User: The target is bacterial holo-[acyl-carrier-protein] synthase: MIIGIGSDLIDIRRIEKTLARHGSRFTERVFTERERAKAESRKRQADTYAKRFAAKEACSKALGTGLSHGVFWRDMEVINLPSGKPTMSLTNGAEVRLQSMMPEGMKAVVHLSITDEYPMAQAFVIIEAVPA

The starting binder is a nanobody, numbered sequentially along its chain: EVQLLESGGGLVQPGGSLRLSCAASGRTSSIFAMAWFRQAPGKERELVSEIDSFGLTKYADSVKGRFTISRDNSKNTLYLQMNSLKPEDTAVYYCNALLLRGIDVSEYWGQGTLVTVSS

A model of the two together, with the target as the first chain:
Amino acid sequence: MIIGIGSDLIDIRRIEKTLARHGSRFTERVFTERERAKAESRKRQADTYAKRFAAKEACSKALGTGLSHGVFWRDMEVINLPSGKPTMSLTNGAEVRLQSMMPEGMKAVVHLSITDEYPMAQAFVIIEAVPA
Amino acid sequence: EVQLLESGGGLVQPGGSLRLSCAASGRTSSIFAMAWFRQAPGKERELVSEIDSFGLTKYADSVKGRFTISRDNSKNTLYLQMNSLKPEDTAVYYCNALLLRGIDVSEYWGQGTLVTVSS
Repeated sequence: MIIGIGSDLIDIRRIEKTLARHGSRFTERVFTERERAKAESRKRQADTYAKRFAAKEACSKALGTGLSHGVFWRDMEVINLPSGKPTMSLTNGAEVRLQSMMPEGMKAVVHLSITDEYPMAQAFVIIEAVPA
Repeated sequence: EVQLLESGGGLVQPGGSLRLSCAASGRTSSIFAMAWFRQAPGKERELVSEIDSFGLTKYADSVKGRFTISRDNSKNTLYLQMNSLKPEDTAVYYCNALLLRGIDVSEYWGQGTLVTVSS
């Protein structure tokens, strides 16, 4: 059953501006090492950063907390399966919040969908409870 | 709209210590990083140390092992403990804060506090 949904739409040009002005001071505080490595391996780094940012915003909305109540940027990591399909890995306060939403005997499945059409990037997150 | 007020600067002999403070006021809940920068006469402003909301710290190589950054969230105050001071540490020290509102980063500076290290 669906227990949370969130979406976010972001202008990649705003990410470009923030990256140009603040560089690693921004990226190291918001993104994990793995996320930074992925973005920096890409031809258009800002597109990847924007998609990851939108995913984290969408996830925080699906959790119902925003970036509060112990839910922080780096605790919601975008990762890729071997197939290349994106998903989210939640840790620390984000994981605690996710588990607190689960009915007894159920486990969480987080679904992530990301798209972009320059200059826009968009992410959707669905949190599903399934039998453990 | 964050205001930053530094204190604790002064004149100290080589090998001495000082503790700088930066009181933050206003909309401080959106701060994701705070830092100390310094600017010596005729030089560009440089990062000395930074701390984030998780307590992760970074230091310029020239100050590692001598300076310690810390933050008291209950008082919204940033500290820089400076030990084993050298004449090369003479500069105006500035408090800096970064706030994240959506993807936009806003940067705030204090007015600075002078540290002079000389005999």

Expert: All structures and binding effects here are computed predictions, not measurements.

User: Is R101P in the binder something I'd regret ordering, binding-wise?

Expert: Probably; predicted binding gets worse. R101, in CDR3, has no lasting contact with the target, yet with proline there the binder cannot be placed reliably. Proline may restrict the loop in a way that displaces its neighbours. The starting design remains the running best.

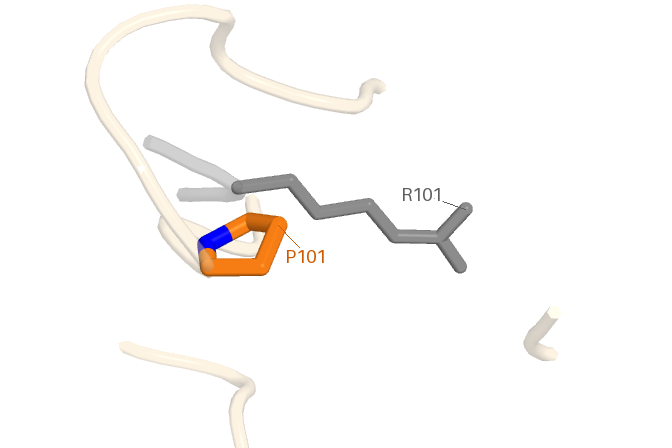
R101P, with no target residue near enough to draw; close-ups show old side chains in gray, new ones in orange and target residues in blue. In every panel, a dashed line is a polar contact in that particular model; the text follows the consensus of the predictions, so the two can differ.

User: Suppose F54P were introduced instead. What would happen to binding?

Expert: It would likely improve greatly, making this the running best. In CDR2, F54 rests against the target's F72 and R74. Proline keeps only the F72 contact, but the binder's S53 now meets F72 too. A stiffer turn may seat the loop better than the large aromatic does.

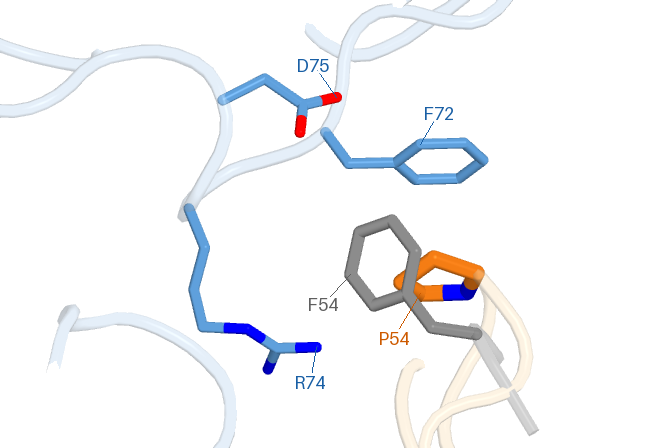
F54P beside target residues F72, R74 and D75.

User: I only have budget for variants that improve binding. Does L98V qualify?

Expert: It doesn't; predicted binding falls sharply, so L98 stays. This CDR3 leucine lies against the target's R25, and valine leaves the model without a trustworthy binding position. The shorter, branched side chain may fail to support that arginine.

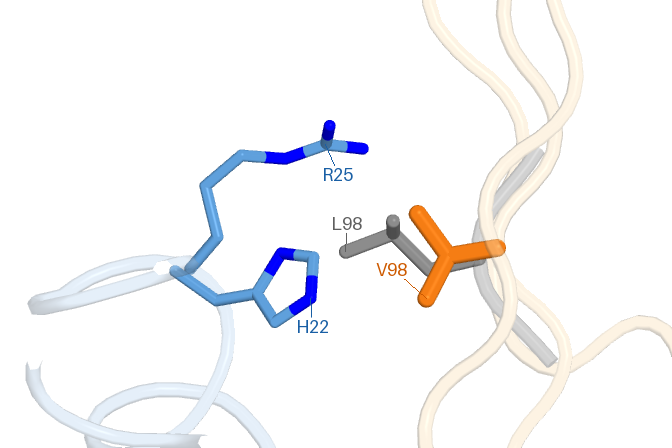
L98V beside target residues H22 and R25.

User: Would I regret ordering L56D?

Expert: No, predicted binding improves, and the mutation joins the running best. L56, in CDR2, touches the target's R74 and makes a backbone hydrogen bond to its R29. Aspartate trades these for a salt bridge with R74, suggesting that a negative charge suits this arginine better than a hydrophobic neighbour.

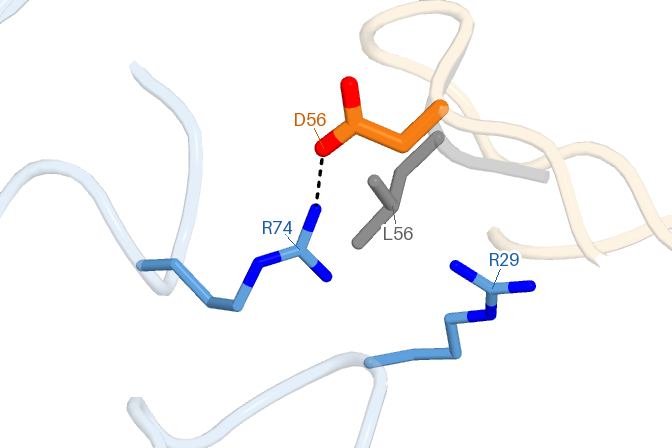
L56D beside target residues R29 and R74.

User: What would happen if V105L were introduced?

Expert: Probably little change in binding, so V105 stays. Either CDR3 side chain meets the target's T18, H22 and F26. Elsewhere, the binder's F32 gains target V30 and W73, and D56 forms a backbone hydrogen bond to target R29, while the binder's L100 loses target F53. These shifts may cancel out.

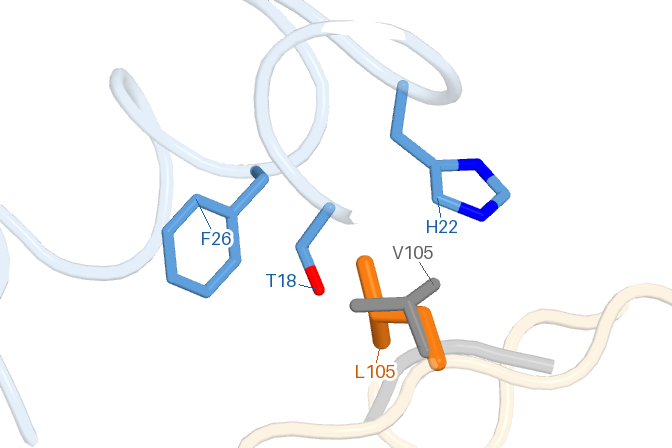
V105L beside target residues T18, H22 and F26.

User: Does A33L earn a place in my budget?

Expert: It does; predicted binding goes up, giving a new running best. The CDR1 alanine only grazes the target's R25 and R29, whereas leucine settles against both. Arginine has a hydrocarbon stretch below its charged tip, and leucine plausibly fills the space beside it.

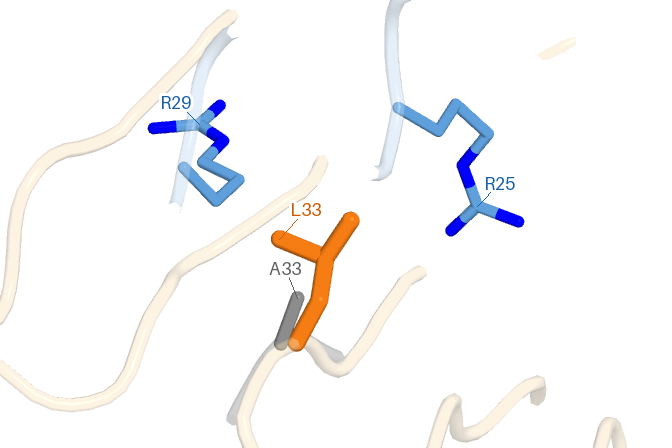
A33L beside target residues R25 and R29.

User: Is L33V/I103V an order I'd regret?

Expert: Not really; predicted binding is about the same, and neither mutation is kept. V33 still reaches the target's R29 but loses R25. In CDR3, V103 retains isoleucine's contacts with target R14, I15 and F53 and its backbone hydrogen bond to T18, and adds I10. A loss may offset a gain, but this step cannot separate them.

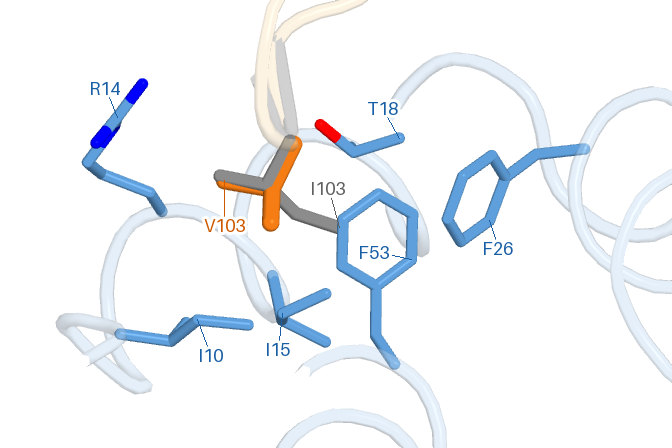
I103V, from L33V/I103V, beside target residues I10, R14, I15, T18, F26 and F53.

User: Suppose D104W were introduced. How would binding respond?

Expert: It would probably weaken, so D104 stays. This CDR3 aspartate forms a salt bridge with the target's R14. Tryptophan leans against the same arginine, but its bulk apparently cannot replace the charge pairing.

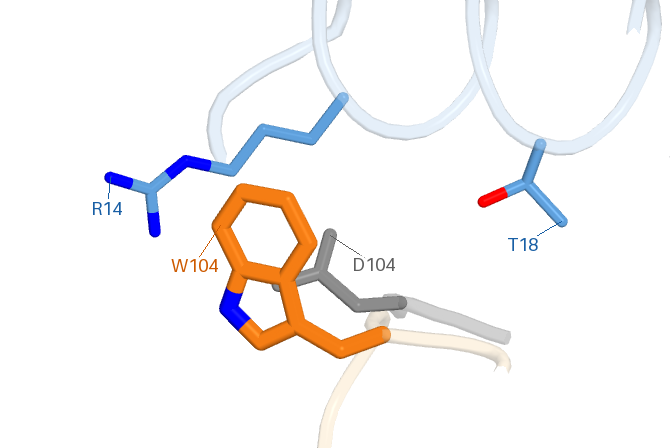
D104W beside target residues R14 and T18.

User: Does L98E qualify as an improvement?

Expert: It doesn't; predicted binding drops steeply, and L98 is retained. Glutamate replaces leucine's nonpolar contact with a salt bridge to the target's R25. However, the binder's F32 loses target F26, and V105 loses target T18 and F26. Together with the valine result, this suggests that leucine's shape and hydrophobicity hold the surrounding interface together.

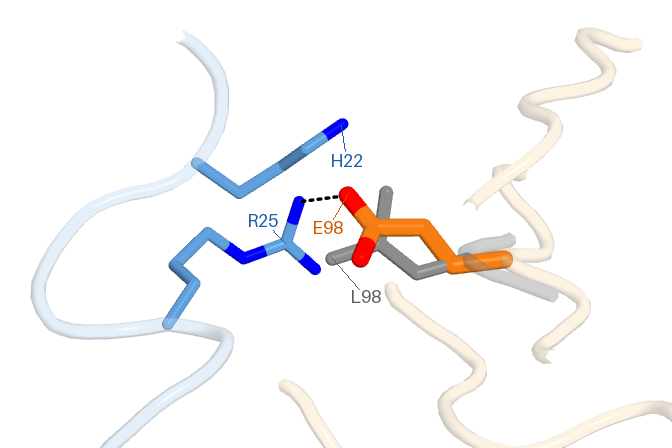
L98E beside target residues H22 and R25.

User: Would I regret ordering P54L?

Expert: Probably; binding is predicted to worsen, so proline stays. Leucine also touches the target's F72, but the binder's S53 no longer does. That neighbouring contact is missing with phenylalanine too, which supports the idea that proline helps by shaping the loop.

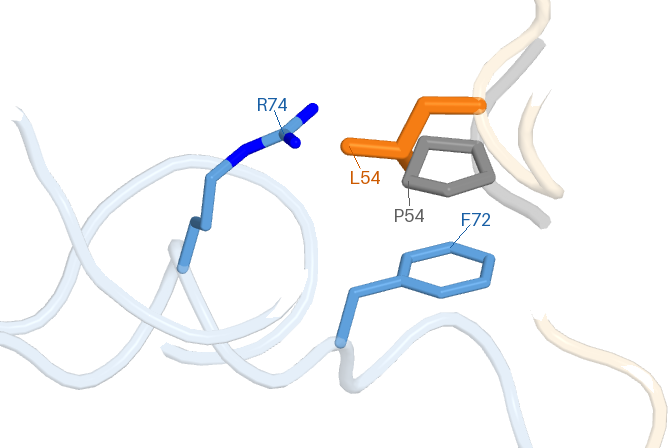
P54L beside target residues F72 and R74.

User: What would S53T do to binding?

Expert: Probably very little, and the running best keeps serine. Both small CDR2 side chains rest against the target's F72, so the extra methyl offers no evident benefit. The binder's E50 also ends up near the target's like-charged E28, with no clear net cost.

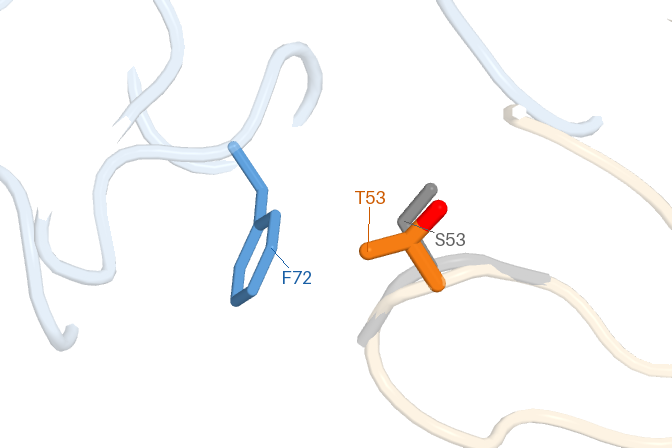
S53T beside target residue F72.

User: Is L33S worth my budget?

Expert: No; predicted binding goes down, and L33 stays. Serine hydrogen-bonds to the target's R25 but gives up leucine's packing against R25 and R29. Filling that space seems to matter more than adding a polar bond.

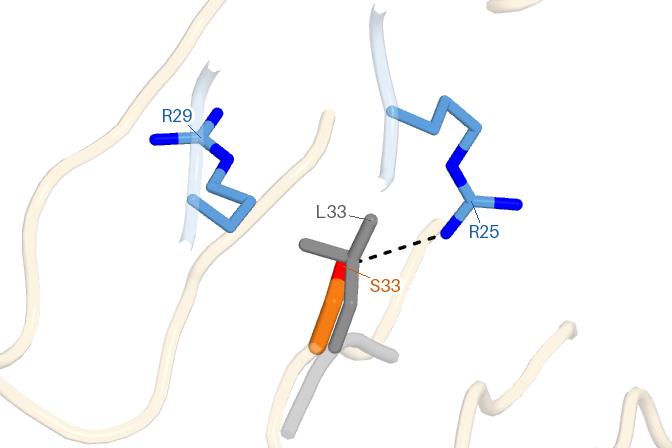
L33S beside target residues R25 and R29.

User: Is F32Y/I103V something I'd regret ordering?

Expert: No, it improves predicted binding, and both mutations enter the running best. In CDR1, Y32 keeps phenylalanine's contacts with the target's F26 and R29 and adds a hydrogen bond to the backbone of R25. V103 again preserves isoleucine's contacts and picks up target I10. This step alone cannot assign the credit.

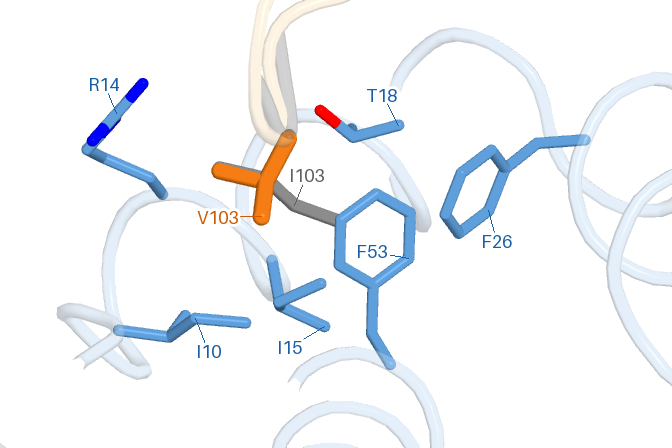
I103V, from F32Y/I103V, beside target residues I10, R14, I15, T18, F26 and F53.

User: Suppose Y32F were introduced, leaving V103 in place. What would happen?

Expert: Binding would probably weaken, so tyrosine stays. The ring still meets the target's F26 and R29, but the hydrogen bond to the R25 backbone disappears. This isolates tyrosine's hydroxyl as a contributor, most likely through that bond.

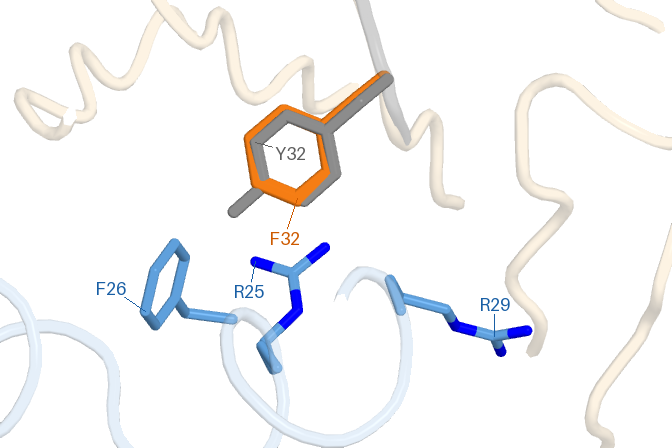
Y32F beside target residues R25, F26 and R29.

User: Does L33V on its own qualify for my budget?

Expert: It doesn't; predicted binding declines, and leucine stays. Valine keeps the target's R29 but loses R25. Like alanine and serine, it seems too short to cover both arginines. V103 may therefore have masked this cost in L33V/I103V, although the backgrounds differ.

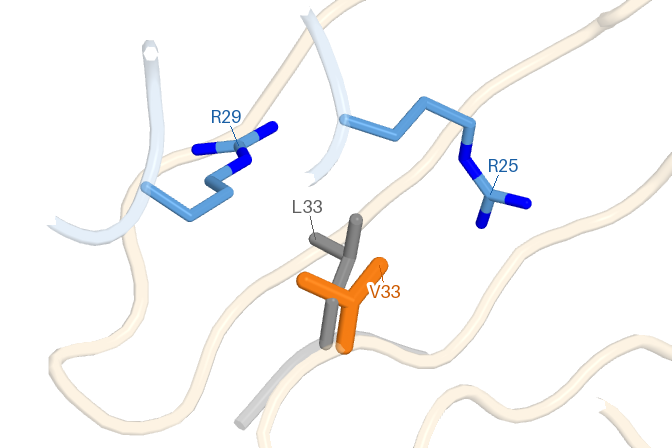
L33V beside target residues R25 and R29.

User: Would I regret ordering D52A?

Expert: Very likely; predicted binding gets much worse, so D52 stays. This CDR2 aspartate forms salt bridges with the target's R29 and R74. Alanine still touches R29 but loses both bridges. The binder's D56 picks up a bridge to R29, which apparently cannot replace a charge placed between both arginines.

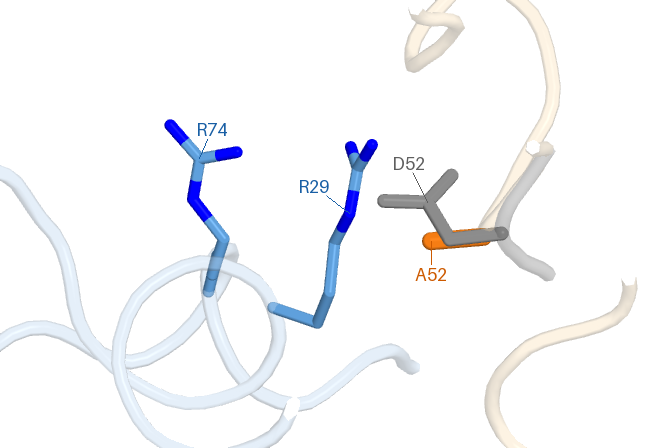
D52A beside target residues R29 and R74.

User: Which design is best overall?

Expert: The one carrying F32Y/A33L/F54P/L56D/I103V, which has a confidently modelled interface and is predicted to bind far better than the start.

Its sequence is: EVQLLESGGGLVQPGGSLRLSCAASGRTSSIYLMAWFRQAPGKERELVSEIDSPGDTKYADSVKGRFTISRDNSKNTLYLQMNSLKPEDTAVYYCNALLLRGVDVSEYWGQGTLVTVSS

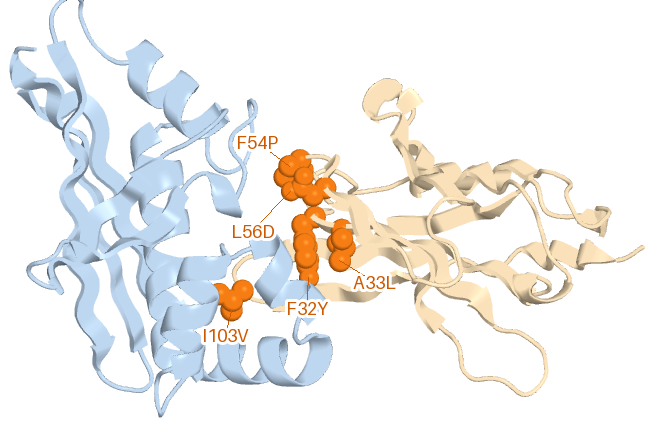
The final complex, with the target in pale blue, the binder in pale orange and side chains that differ from the start as orange spheres.

User: What does this target want from a binder?

Expert: The predictions favor well-placed acids facing its arginines. Binder D52 pairs with target R29 and R74, D56 with R74, and D104 with R14. Binder E50 and E107 also bridge to target R25, and K58 to target E28, though these positions are untested.

Around target R25 and R29, they favor close packing too: leucines at binder positions 33 and 98, and tyrosine at 32 to reach the R25 backbone. Beside target F72, they favor proline at 54, with serine or threonine at 53. Binder L100, V103 and V105 cover the largely hydrophobic patch that includes target I10, I15, F26, F53 and W73, with leucine tolerated at 105.

In the binder, they argue against removing the acids at 52 or 104, shortening 33 or 98, placing proline at 101, or giving up packing at 33 or 98 for a hydrogen bond or salt bridge.